The target was a dinitrogenase iron-molybdenum cofactor biosynthesis domain-containing protein from Methanocella.

Target sequence: MKICVPMKSTMVHNHFGKASEFMLLMVEESKVVSRETIKNPGREKGAVLELMPAHGVTHVISGGMGERVKGIMRERNIVVVTGALGSIDNAVERFLKGELKPVEAPCCGENLCGKK

Starting minibinder sequence: SIELTPEEREFGRKQFREYANKYGIQITKEEYDEHQREFAQTAARAIRAGLVTYEDFEIGAENGMDLLDDAYDELEQ

Predicted structure:
């Protein structure tokens, strides 16, 4: 599993598209085994979205993510988690413990799936 | 960073609180204040640029974080 996190210093960035850098965390057996930082290519629409498959990203954890970007991640089978802030390490740990829920496509409507 | 009006500051504060409540954000006060400040700056810039309106936030008060991410793609110049 490889997790991508938009960076604001050591914290999760509020907005996926505004981050100047991303942290990529390699996870094996529910443990972070390595980290690297990559720069946001910035200018070309979609350039960062091509970067994610090229680096083998499987999951994204972000503060917020726009609907267009979520749609593209879904098409590429990249799991998206929003509503994470504070330190990147803490957010990733919460996710690995199952305390953060992925954004799912609605079934027939959000309320019909009966999430409790 | 830009200087916000009192109205812009209060709007950013309230909208960020809705987001934080929805997701049960559990972070330090210092982290919260920095995230809230950045959100308020981004919201004010996007509204002043005409990329979003106050009414756009009313449709999904807790979704302002996501709304601004879409707006950022248009603001990149």
């Amino acid at each position: 599993m490889k997790i991508c996190v938009p960076m604001k210093s050591t914290m999760v960035h509020n907005h996926f598209g505004k981050a100047s850098e991303f942290m990529l965390l390699m996870v094996e057996e529910s443990k972070v085994v390595s980290r690297e930082t990559i720069k946001n290519p910035g200018r070309e629409k979609g350039a960062v979205l091509e970067l994610m498959p090229a680096h083998g990203v499987t999951h994204v954890i972000s503060g917020g993510m726009g609907e267009r970007v979520k749609g593209i991640m879904r098409e590429r089978n990249i799991v998206v988690v929003t509503g994470a802030l504070g330190s990147i390490d803490n957010a990733v740990e919460r996710f690995l413990k199952g305390e953060l829920k992925p954004v799912e496509a609605p079934c027939c409507g959000e309320n019909l799936c009966g999430k409790k | 960073s830009i200087e916000l009006t009192p109205e812009e500051r209060e709007f950013g504060r309230k909208q960020f609180r809705e987001y934080a409540n929805k997701y049960g954000i559990q972070i330090t006060k210092e982290e919260y204040d920095e995230h809230q400040r950045e959100f308020a700056q981004t919201a004010a810039r996007a509204i002043r640029a005409g990329l979003v309106t106050y009414e756009d936030f009313e449709i999904g008060a807790e979704n302002g974080m996501d709304l601004l991410d879409d707006a950022y793609d248009e603001l990149e110049q």

All structures and effects described here came from computation, and none was measured in an experiment.

## Candidate 1

The binder received the swaps p.Tyr23Thr, p.Gln26His, p.Glu34Ile and p.Tyr72Trp. Tyr23, in helix 1, had hydrogen-bonded to target Thr82, and the loop residue Gln26 had grazed target Asn90. Glu34, in helix 2, had rested on target Met11, and Tyr72, in helix 4, on target Gly17 and Lys18.

Predicted affinity increased, and this candidate became the incumbent. Thr23 gave up the hydrogen bond, His26 brushed target Arg94, Ile34 met target Lys8 as well as Met11, and Trp72 lay against target Lys18. Isoleucine and tryptophan may have suited the nonpolar stretches of those long side chains, though no swap could be credited alone.

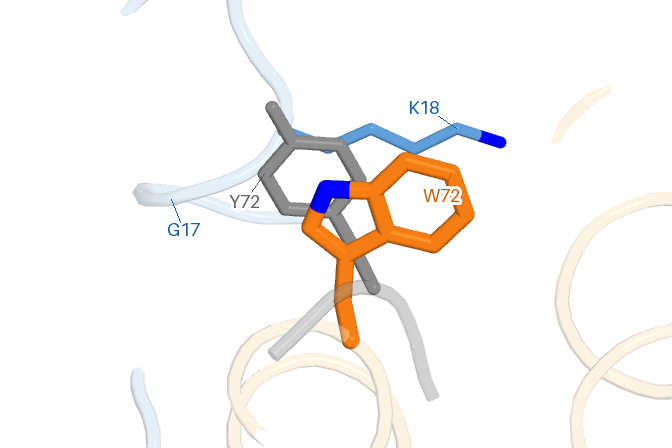
The p.Tyr72Trp swap by target Gly17 and Lys18, with the old side chain gray, the new one orange and target residues blue. In every panel, a dashed line is a polar contact in that particular model; the text goes by what most predictions agree on, which may be fewer bonds.

## Candidate 2

Next came p.Thr23Asn and p.Met65Glu. Binder Thr23 had touched target Gly83, while binder Met65, in helix 4, had nestled against target Asn14, Gly63 and Leu85.

The candidate was expected to be a much weaker binder, and no reliable complex emerged. Putting a charge beside the target's leucine may have been costly.

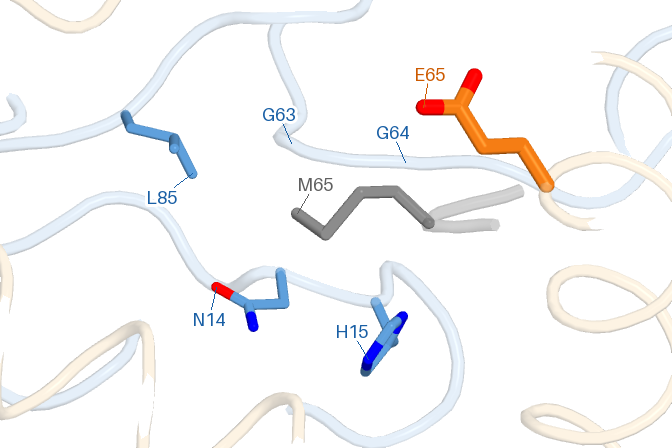
The p.Met65Glu swap, overlaid on the incumbent's pose, near target Asn14, Gly63 and Leu85.

## Candidate 3

Helix 4 took p.Leu68Thr, p.Asp70Met, p.Trp72Tyr and p.Glu76Asp. Leu68, Trp72 and Glu76 had contacted target His15, Lys18 and Arg43, respectively, and Asp70 had hydrogen-bonded to the backbone of target Glu67.

Predicted affinity fell sharply, and the binder's placement became uncertain. Methionine could not supply aspartate's side-chain hydrogen bond, and the three smaller residues may have fallen short of their partners.

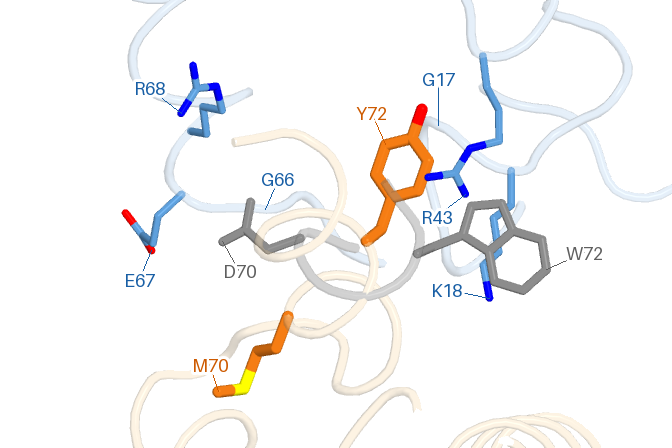
The p.Trp72Tyr and p.Asp70Met swaps with target Lys18, Gly66 and Glu67.

## Candidate 4

In helix 2, p.Glu31Tyr was paired with p.Ile34Arg. Glu31 had lain against target Met11 and Gly86 and hydrogen-bonded to the Ser87 backbone. Ile34 had covered target Lys8 and Met11.

The pair was predicted to destabilize the complex greatly, leaving no dependable model of it. Tyrosine probably could not reproduce the backbone bond, and arginine would have brought positive charge near target Lys8.

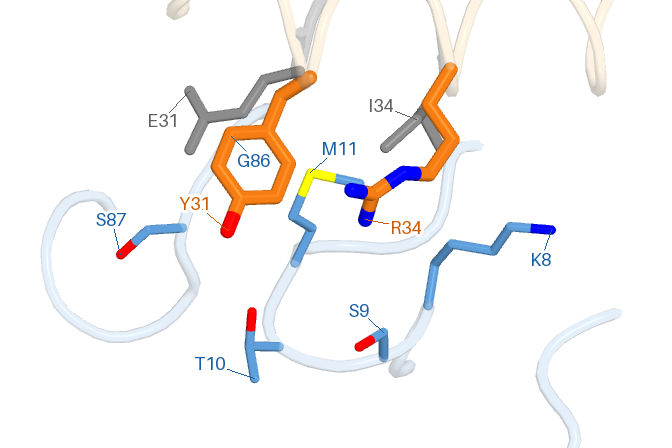
The p.Glu31Tyr and p.Ile34Arg swaps, overlaid on the incumbent's pose, near target Lys8, Met11 and Ser87.

## Candidate 5

This candidate combined p.Tyr19Trp, p.Glu38Tyr, p.Phe39Tyr and p.Asp69Asn. Binder Tyr19 and Phe39 had only skimmed the target. Glu38 had formed salt bridges with target Lys8 and Lys18, and Asp69 had hydrogen-bonded to the backbone of target Phe16, Gly17 and Gly66.

Predicted affinity was far lower, with no trustworthy binding arrangement. Removing two carboxylates, one of them paired with lysines, was a plausible cause.

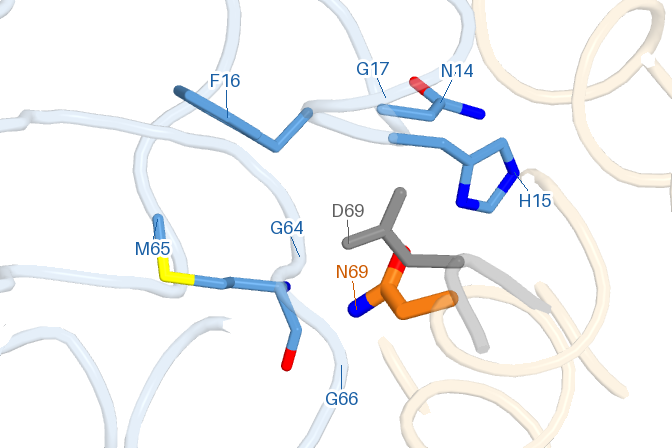
The p.Asp69Asn swap, overlaid on the incumbent's pose, near target Phe16, Gly17 and Gly66.

## Candidate 6

The swaps were p.Tyr32Leu, p.Glu38Gln, p.Asp66Pro and p.Glu74Ser. Binder Tyr32 and Glu74 had lacked lasting target contacts. Glu38 had paired with target Lys8 and Lys18, and Asp66 with target Lys70, while also hydrogen-bonding to the target's Met65 backbone.

Together they were predicted to be very harmful, and the binder found no definite position. Neither glutamine nor proline can form a salt bridge, and proline may also have strained helix 4.

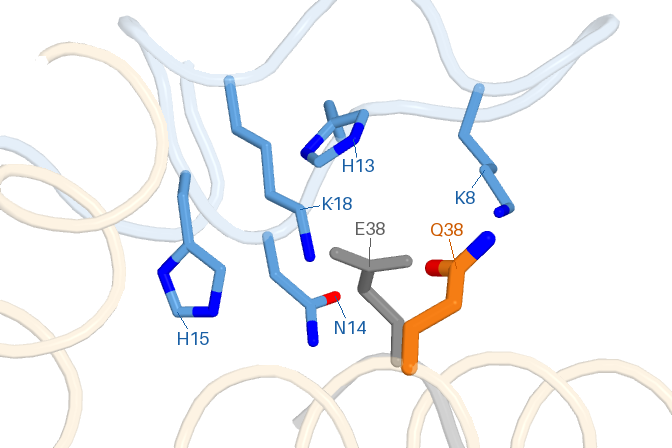
The p.Glu38Gln swap, overlaid on the incumbent's pose, near target Lys8 and Lys18.

## Candidate 7

Here p.Phe39Asn accompanied p.Asp69Glu. Binder Phe39 had brushed target Asn14 and His15, and Asp69 had bonded to the backbone of target Phe16, Gly17 and Gly66.

Predicted affinity decreased steeply. Asn39 still grazed target Asn14. Glu69 gained a hydrogen bond to target His15 but lost the one to Gly66, and binder Glu38 lost its bridge to target Lys18. The longer acid may have fitted poorly, or losing phenylalanine may have loosened the binder's core.

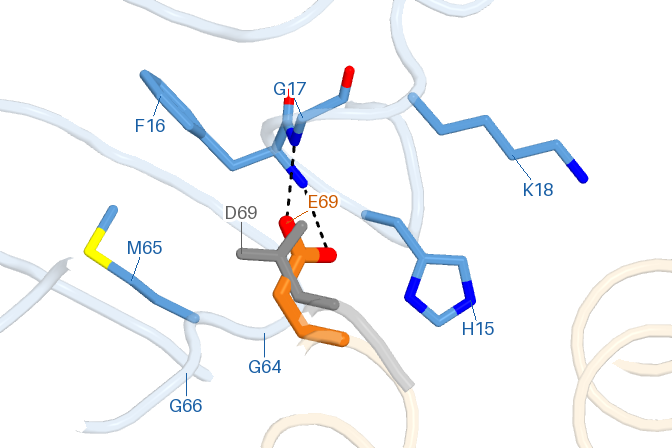
The p.Asp69Glu swap with target His15, Phe16, Gly17 and Gly66.

## Candidate 8

The binder took p.Ile25Val, p.Tyr32Arg, p.Asp69Gly and p.Asp73Tyr. Ile25, in a loop, had touched target Leu85, and Tyr32 had no regular partner. Asp69 had made its backbone bonds, and Asp73 a salt bridge with target Arg68.

A weaker binder was expected. Val25 contacted target Leu85 and Arg94, Arg32 stayed unengaged, and Tyr73 leaned on target Lys45 and Arg68. Gly69 only skimmed target His15 and Gly66. The added contacts apparently did not repay the lost hydrogen bonds and salt bridge.

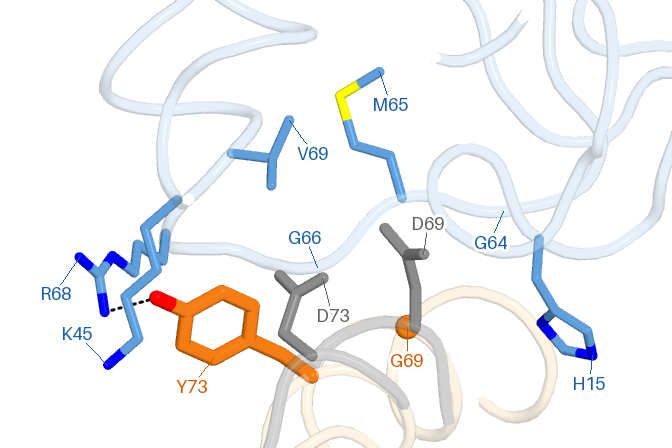
The p.Asp69Gly and p.Asp73Tyr swaps with target His15, Lys45, Gly66 and Arg68.

## Candidate 9

This time p.Tyr32Lys came with p.Asp69Ser. Binder Tyr32 had made no persistent target contact, whereas Asp69 had sat against target His15 and Met65 and bonded to the backbone of Phe16, Gly17 and Gly66.

Predicted affinity was higher, and the candidate replaced the incumbent. Ser69 hydrogen-bonded to target His15 and the backbone of target Gly64 and Met65, while binder Ile25 gained contact with target Ala84 and Arg94. A small hydroxyl may have satisfied this polar site without the cost of burying a charge. Lys32 remained unengaged, though an indirect contribution could not be excluded.

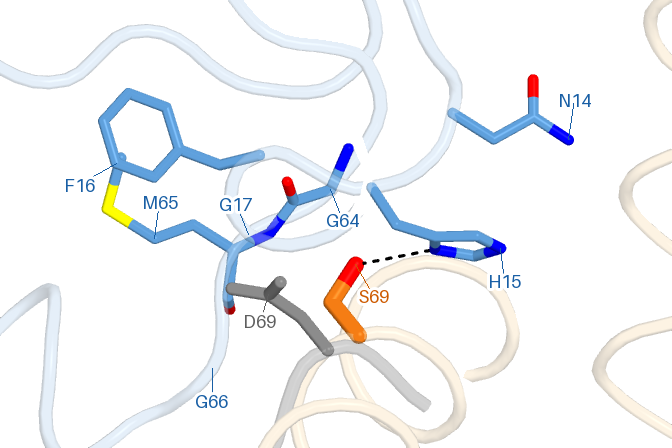
The p.Asp69Ser swap with target His15, Gly64 and Met65.

## Candidate 10

Helix 2 received p.Glu31Arg and p.His35Asp. Glu31 had bonded to the target's Ser87 backbone. His35 had lain against target Met11 and Leu85 and hydrogen-bonded to target Asn14 and the Gly86 backbone.

The swaps were predicted to destabilize the complex severely, and its geometry could not be settled. Arginine cannot accept hydrogen bonds as glutamate does, and aspartate would have put a charge where a ring had met nonpolar side chains.

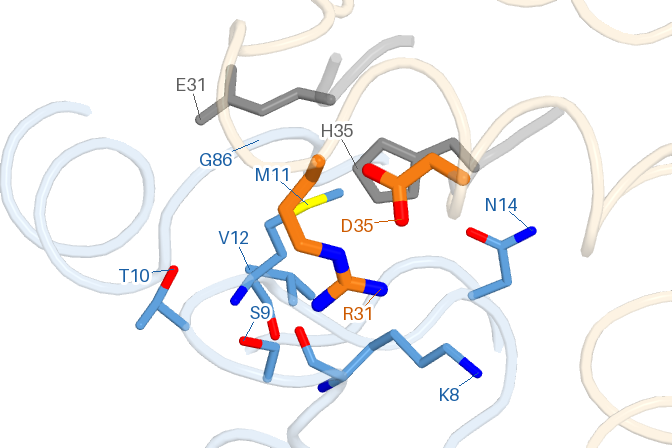
The p.His35Asp and p.Glu31Arg swaps, overlaid on the incumbent's pose, near target Met11, Asn14 and Gly86.

## Candidate 11

In helix 4, p.Met65Phe joined p.Asp73Met. Binder Met65 had rested on target Asn14 and Gly63, and Asp73 had lightly touched target Gly17, Gly66 and Val69.

Predicted affinity dropped a long way. Phe65 kept the old partners and added target His15, and Met73 met target Gly17, but binder Thr42 lost a hydrogen bond to target Lys18. These contacts did not explain so large a decline.

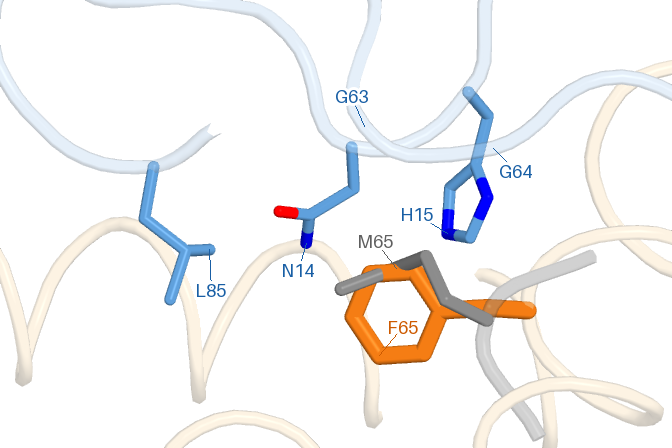
The p.Met65Phe swap with target Asn14, His15 and Gly63.

## Candidate 12

The set comprised p.Glu31Asp, p.Met65Phe, p.Leu67Ala and p.Ser69Asp. Binder Glu31 had reached the target's Ser87 backbone, Met65 had touched target Asn14 and Gly63, and Ser69 had bonded to target His15, Gly64 and Met65. Binder Leu67 had no consistent target partner.

A far weaker binder was expected, with no credible docking position. Asp31 may have been too short for its backbone bond, and Asp69 undid a swap from the latest gain, but the effects could not be separated.

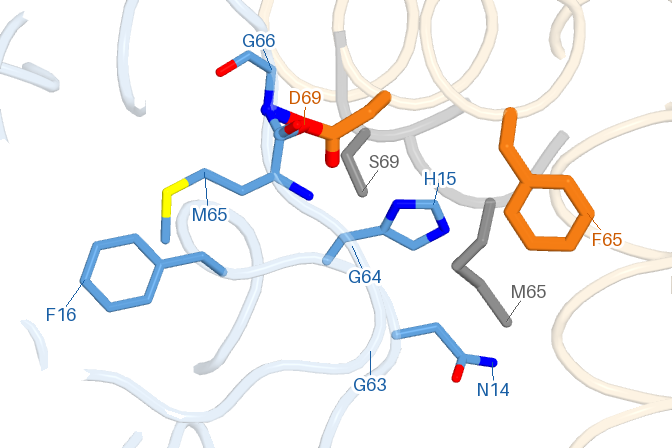
The p.Ser69Asp and p.Met65Phe swaps with target Asn14, His15, Gly63 and Gly64.

## Candidate 13

Neighboring residues changed through p.Trp72Tyr and p.Asp73Phe. Binder Trp72 had covered target Lys18, and Asp73 had grazed target Gly17, Gly66 and Val69.

This combination was predicted to be highly harmful, and the complex was left unresolved. Since the starting design had accommodated Tyr72, crowding by Phe73 was a reasonable suspect, alongside the smaller ring at 72.

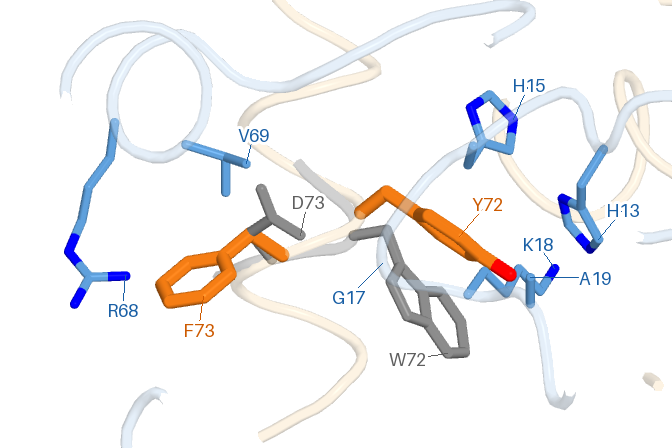
The p.Asp73Phe and p.Trp72Tyr swaps, overlaid on the incumbent's pose, near target Gly17, Lys18 and Val69.

## Candidate 14

The swaps p.Glu31Ala and p.Trp72Asp lay on different helices. Glu31 had engaged target Met11, Gly86 and Ser87, and Trp72 had lain along target Lys18.

Predicted affinity was much lower, and no convincing complex formed in the model. Alanine has no side-chain hydrogen-bond acceptor, and aspartate probably offered too little surface to replace tryptophan.

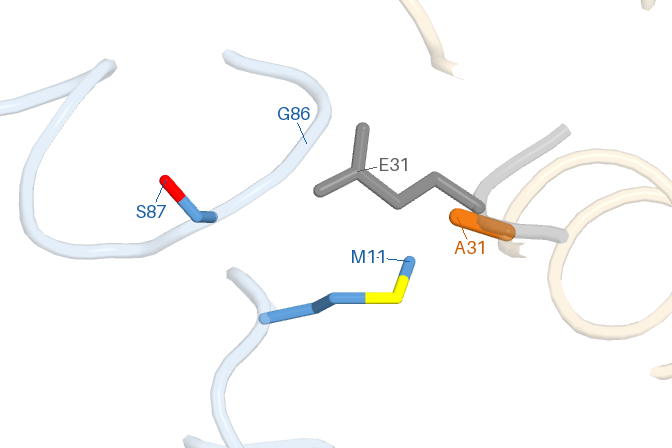
The p.Glu31Ala swap, overlaid on the incumbent's pose, near target Met11, Gly86 and Ser87.

## Candidate 15

Here p.Ile27Phe was combined with p.Trp72Glu. The binder's loop residue Ile27 had touched target Leu85, and Trp72 target Lys18.

Predicted affinity decreased greatly. Phe27 contacted target Leu85 and Gly86, but binder Ile25 lost target Ala84 and Leu85, suggesting that the ring displaced its neighbor. Glu72 touched target Lys18 without forming a salt bridge, so opposite charge apparently did not substitute for a broad ring.

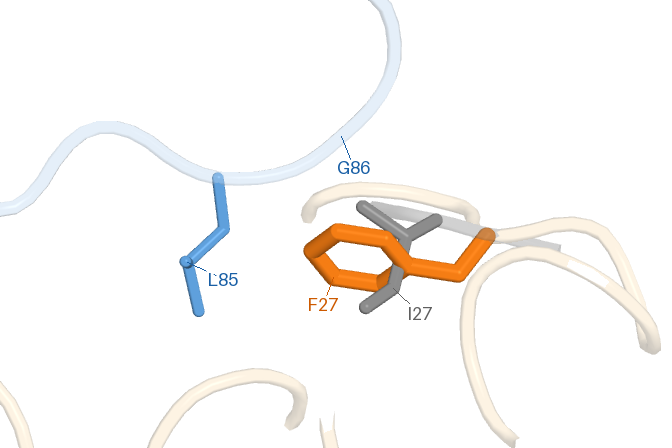
The p.Ile27Phe swap with target Leu85 and Gly86.

## Candidate 16

Serines entered through p.Ile27Ser and p.Gln77Ser. Binder Ile27 had leaned on target Leu85, and the terminal Gln77 had just reached target Arg43.

The candidate was expected to bind far more weakly, and its position was indeterminate. Losing nonpolar cover for target Leu85 seemed the likelier cause, given how little Gln77 had touched.

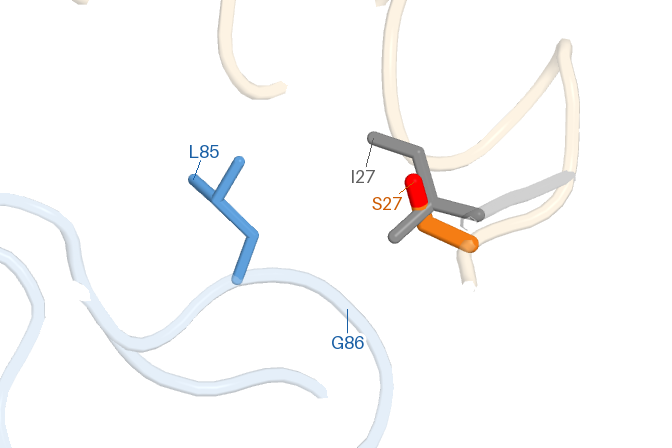
The p.Ile27Ser swap with target Leu85 and Gly86.

## Candidate 17

The binder received p.Thr23Tyr and p.Met65Phe. In the incumbent, Thr23 had contacted target Leu85, and Met65 target Asn14 and Gly63.

The pair was predicted to destabilize the complex markedly. Tyr23 found no lasting partner. Phe65 added target Leu85 and a main-chain hydrogen bond to target His15, but binder Ile25 lost target Ala84 and Arg94. The larger side chains may have shifted the fit around target Leu85.

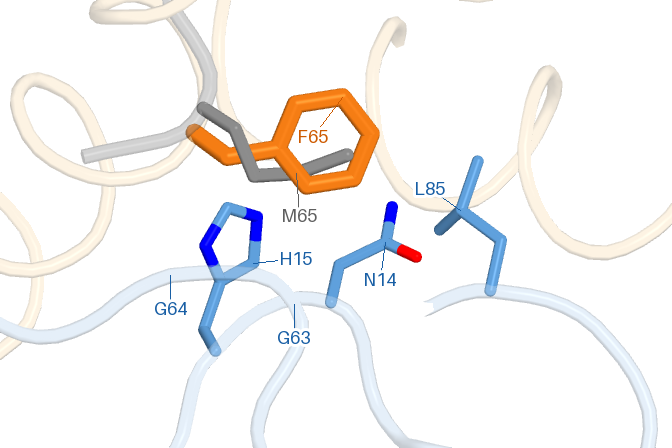
The p.Met65Phe swap with target Asn14, His15, Gly63 and Leu85.

## Candidate 18

Helix 4 took p.Met65Tyr and p.Glu76Met. Binder Met65 had touched target Asn14 and Gly63, and Glu76 had formed a salt bridge with target Arg43.

Predicted affinity was far lower. Met76 merely grazed target Arg43. Tyr65 reached target Leu85, while binder Ile27 lost that contact and Ile25 lost target Ala84 and Arg94. Both the missing salt bridge and crowding by the ring could have contributed.

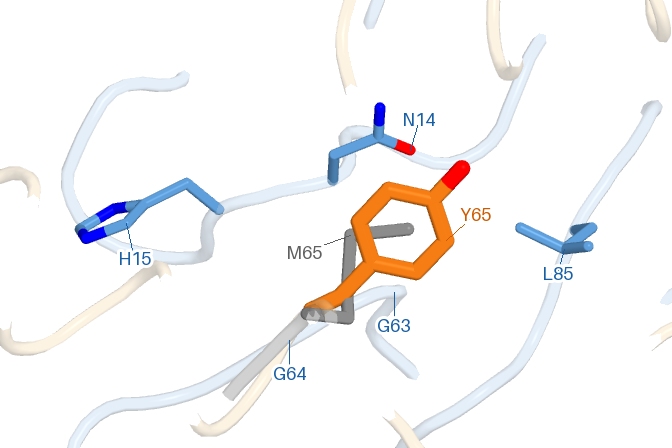
The p.Met65Tyr swap with target Asn14, Gly63 and Leu85.

## What the predictions favored

Candidate 9 was the best overall, with a confidently modelled interface and far higher predicted affinity than the starting design. It carried p.Tyr23Thr, p.Gln26His, p.Tyr32Lys, p.Glu34Ile, p.Asp69Ser and p.Tyr72Trp.

Final sequence: SIELTPEEREFGRKQFREYANKTGIHITKEEKDIHQREFAQTAARAIRAGLVTYEDFEIGAENGMDLLSDAWDELEQ

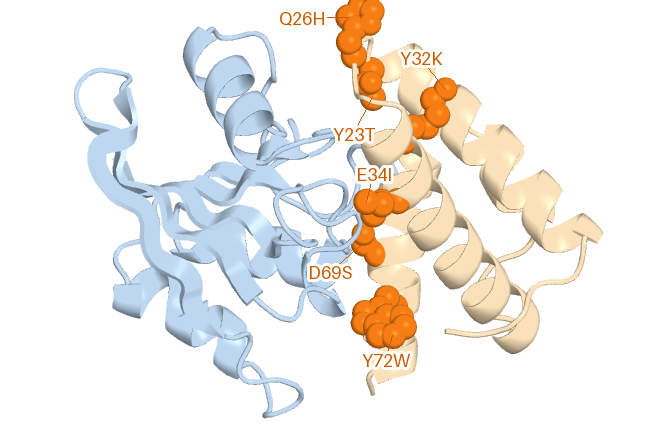
The whole final complex, with the target pale blue, the binder pale orange and side chains that differ from the start as orange spheres.

Because swaps always came in groups, preferences at single positions remained inferences. The predictions favored nonpolar cover for target Leu85, supplied by binder Phe16, Tyr19, Thr23, Ile25 and Ile27, and for target Met11, supplied partly by Ile34. Binder Glu31 and His35 added hydrogen bonds to the target backbone at Ser87 and Gly86.

Near target His15 and Gly63 to Gly66, the predictions favored flexible methionine at binder position 65, leucine at 68, a small hydroxyl at 69 and aspartate at 70. They also favored a broad ring at 72 against target Lys18, and acids at 38, 66 and 76 facing target Lys8 and Lys18, Lys70, and Arg43, respectively.

The changes to avoid were those that accompanied lower predicted affinity: replacing Glu31 or His35, neutralizing the salt-bridging acids, putting a ring or an acid at 65, swapping Ile27 for a bulkier or polar residue, placing large nonpolar residues at 73, and shrinking Trp72.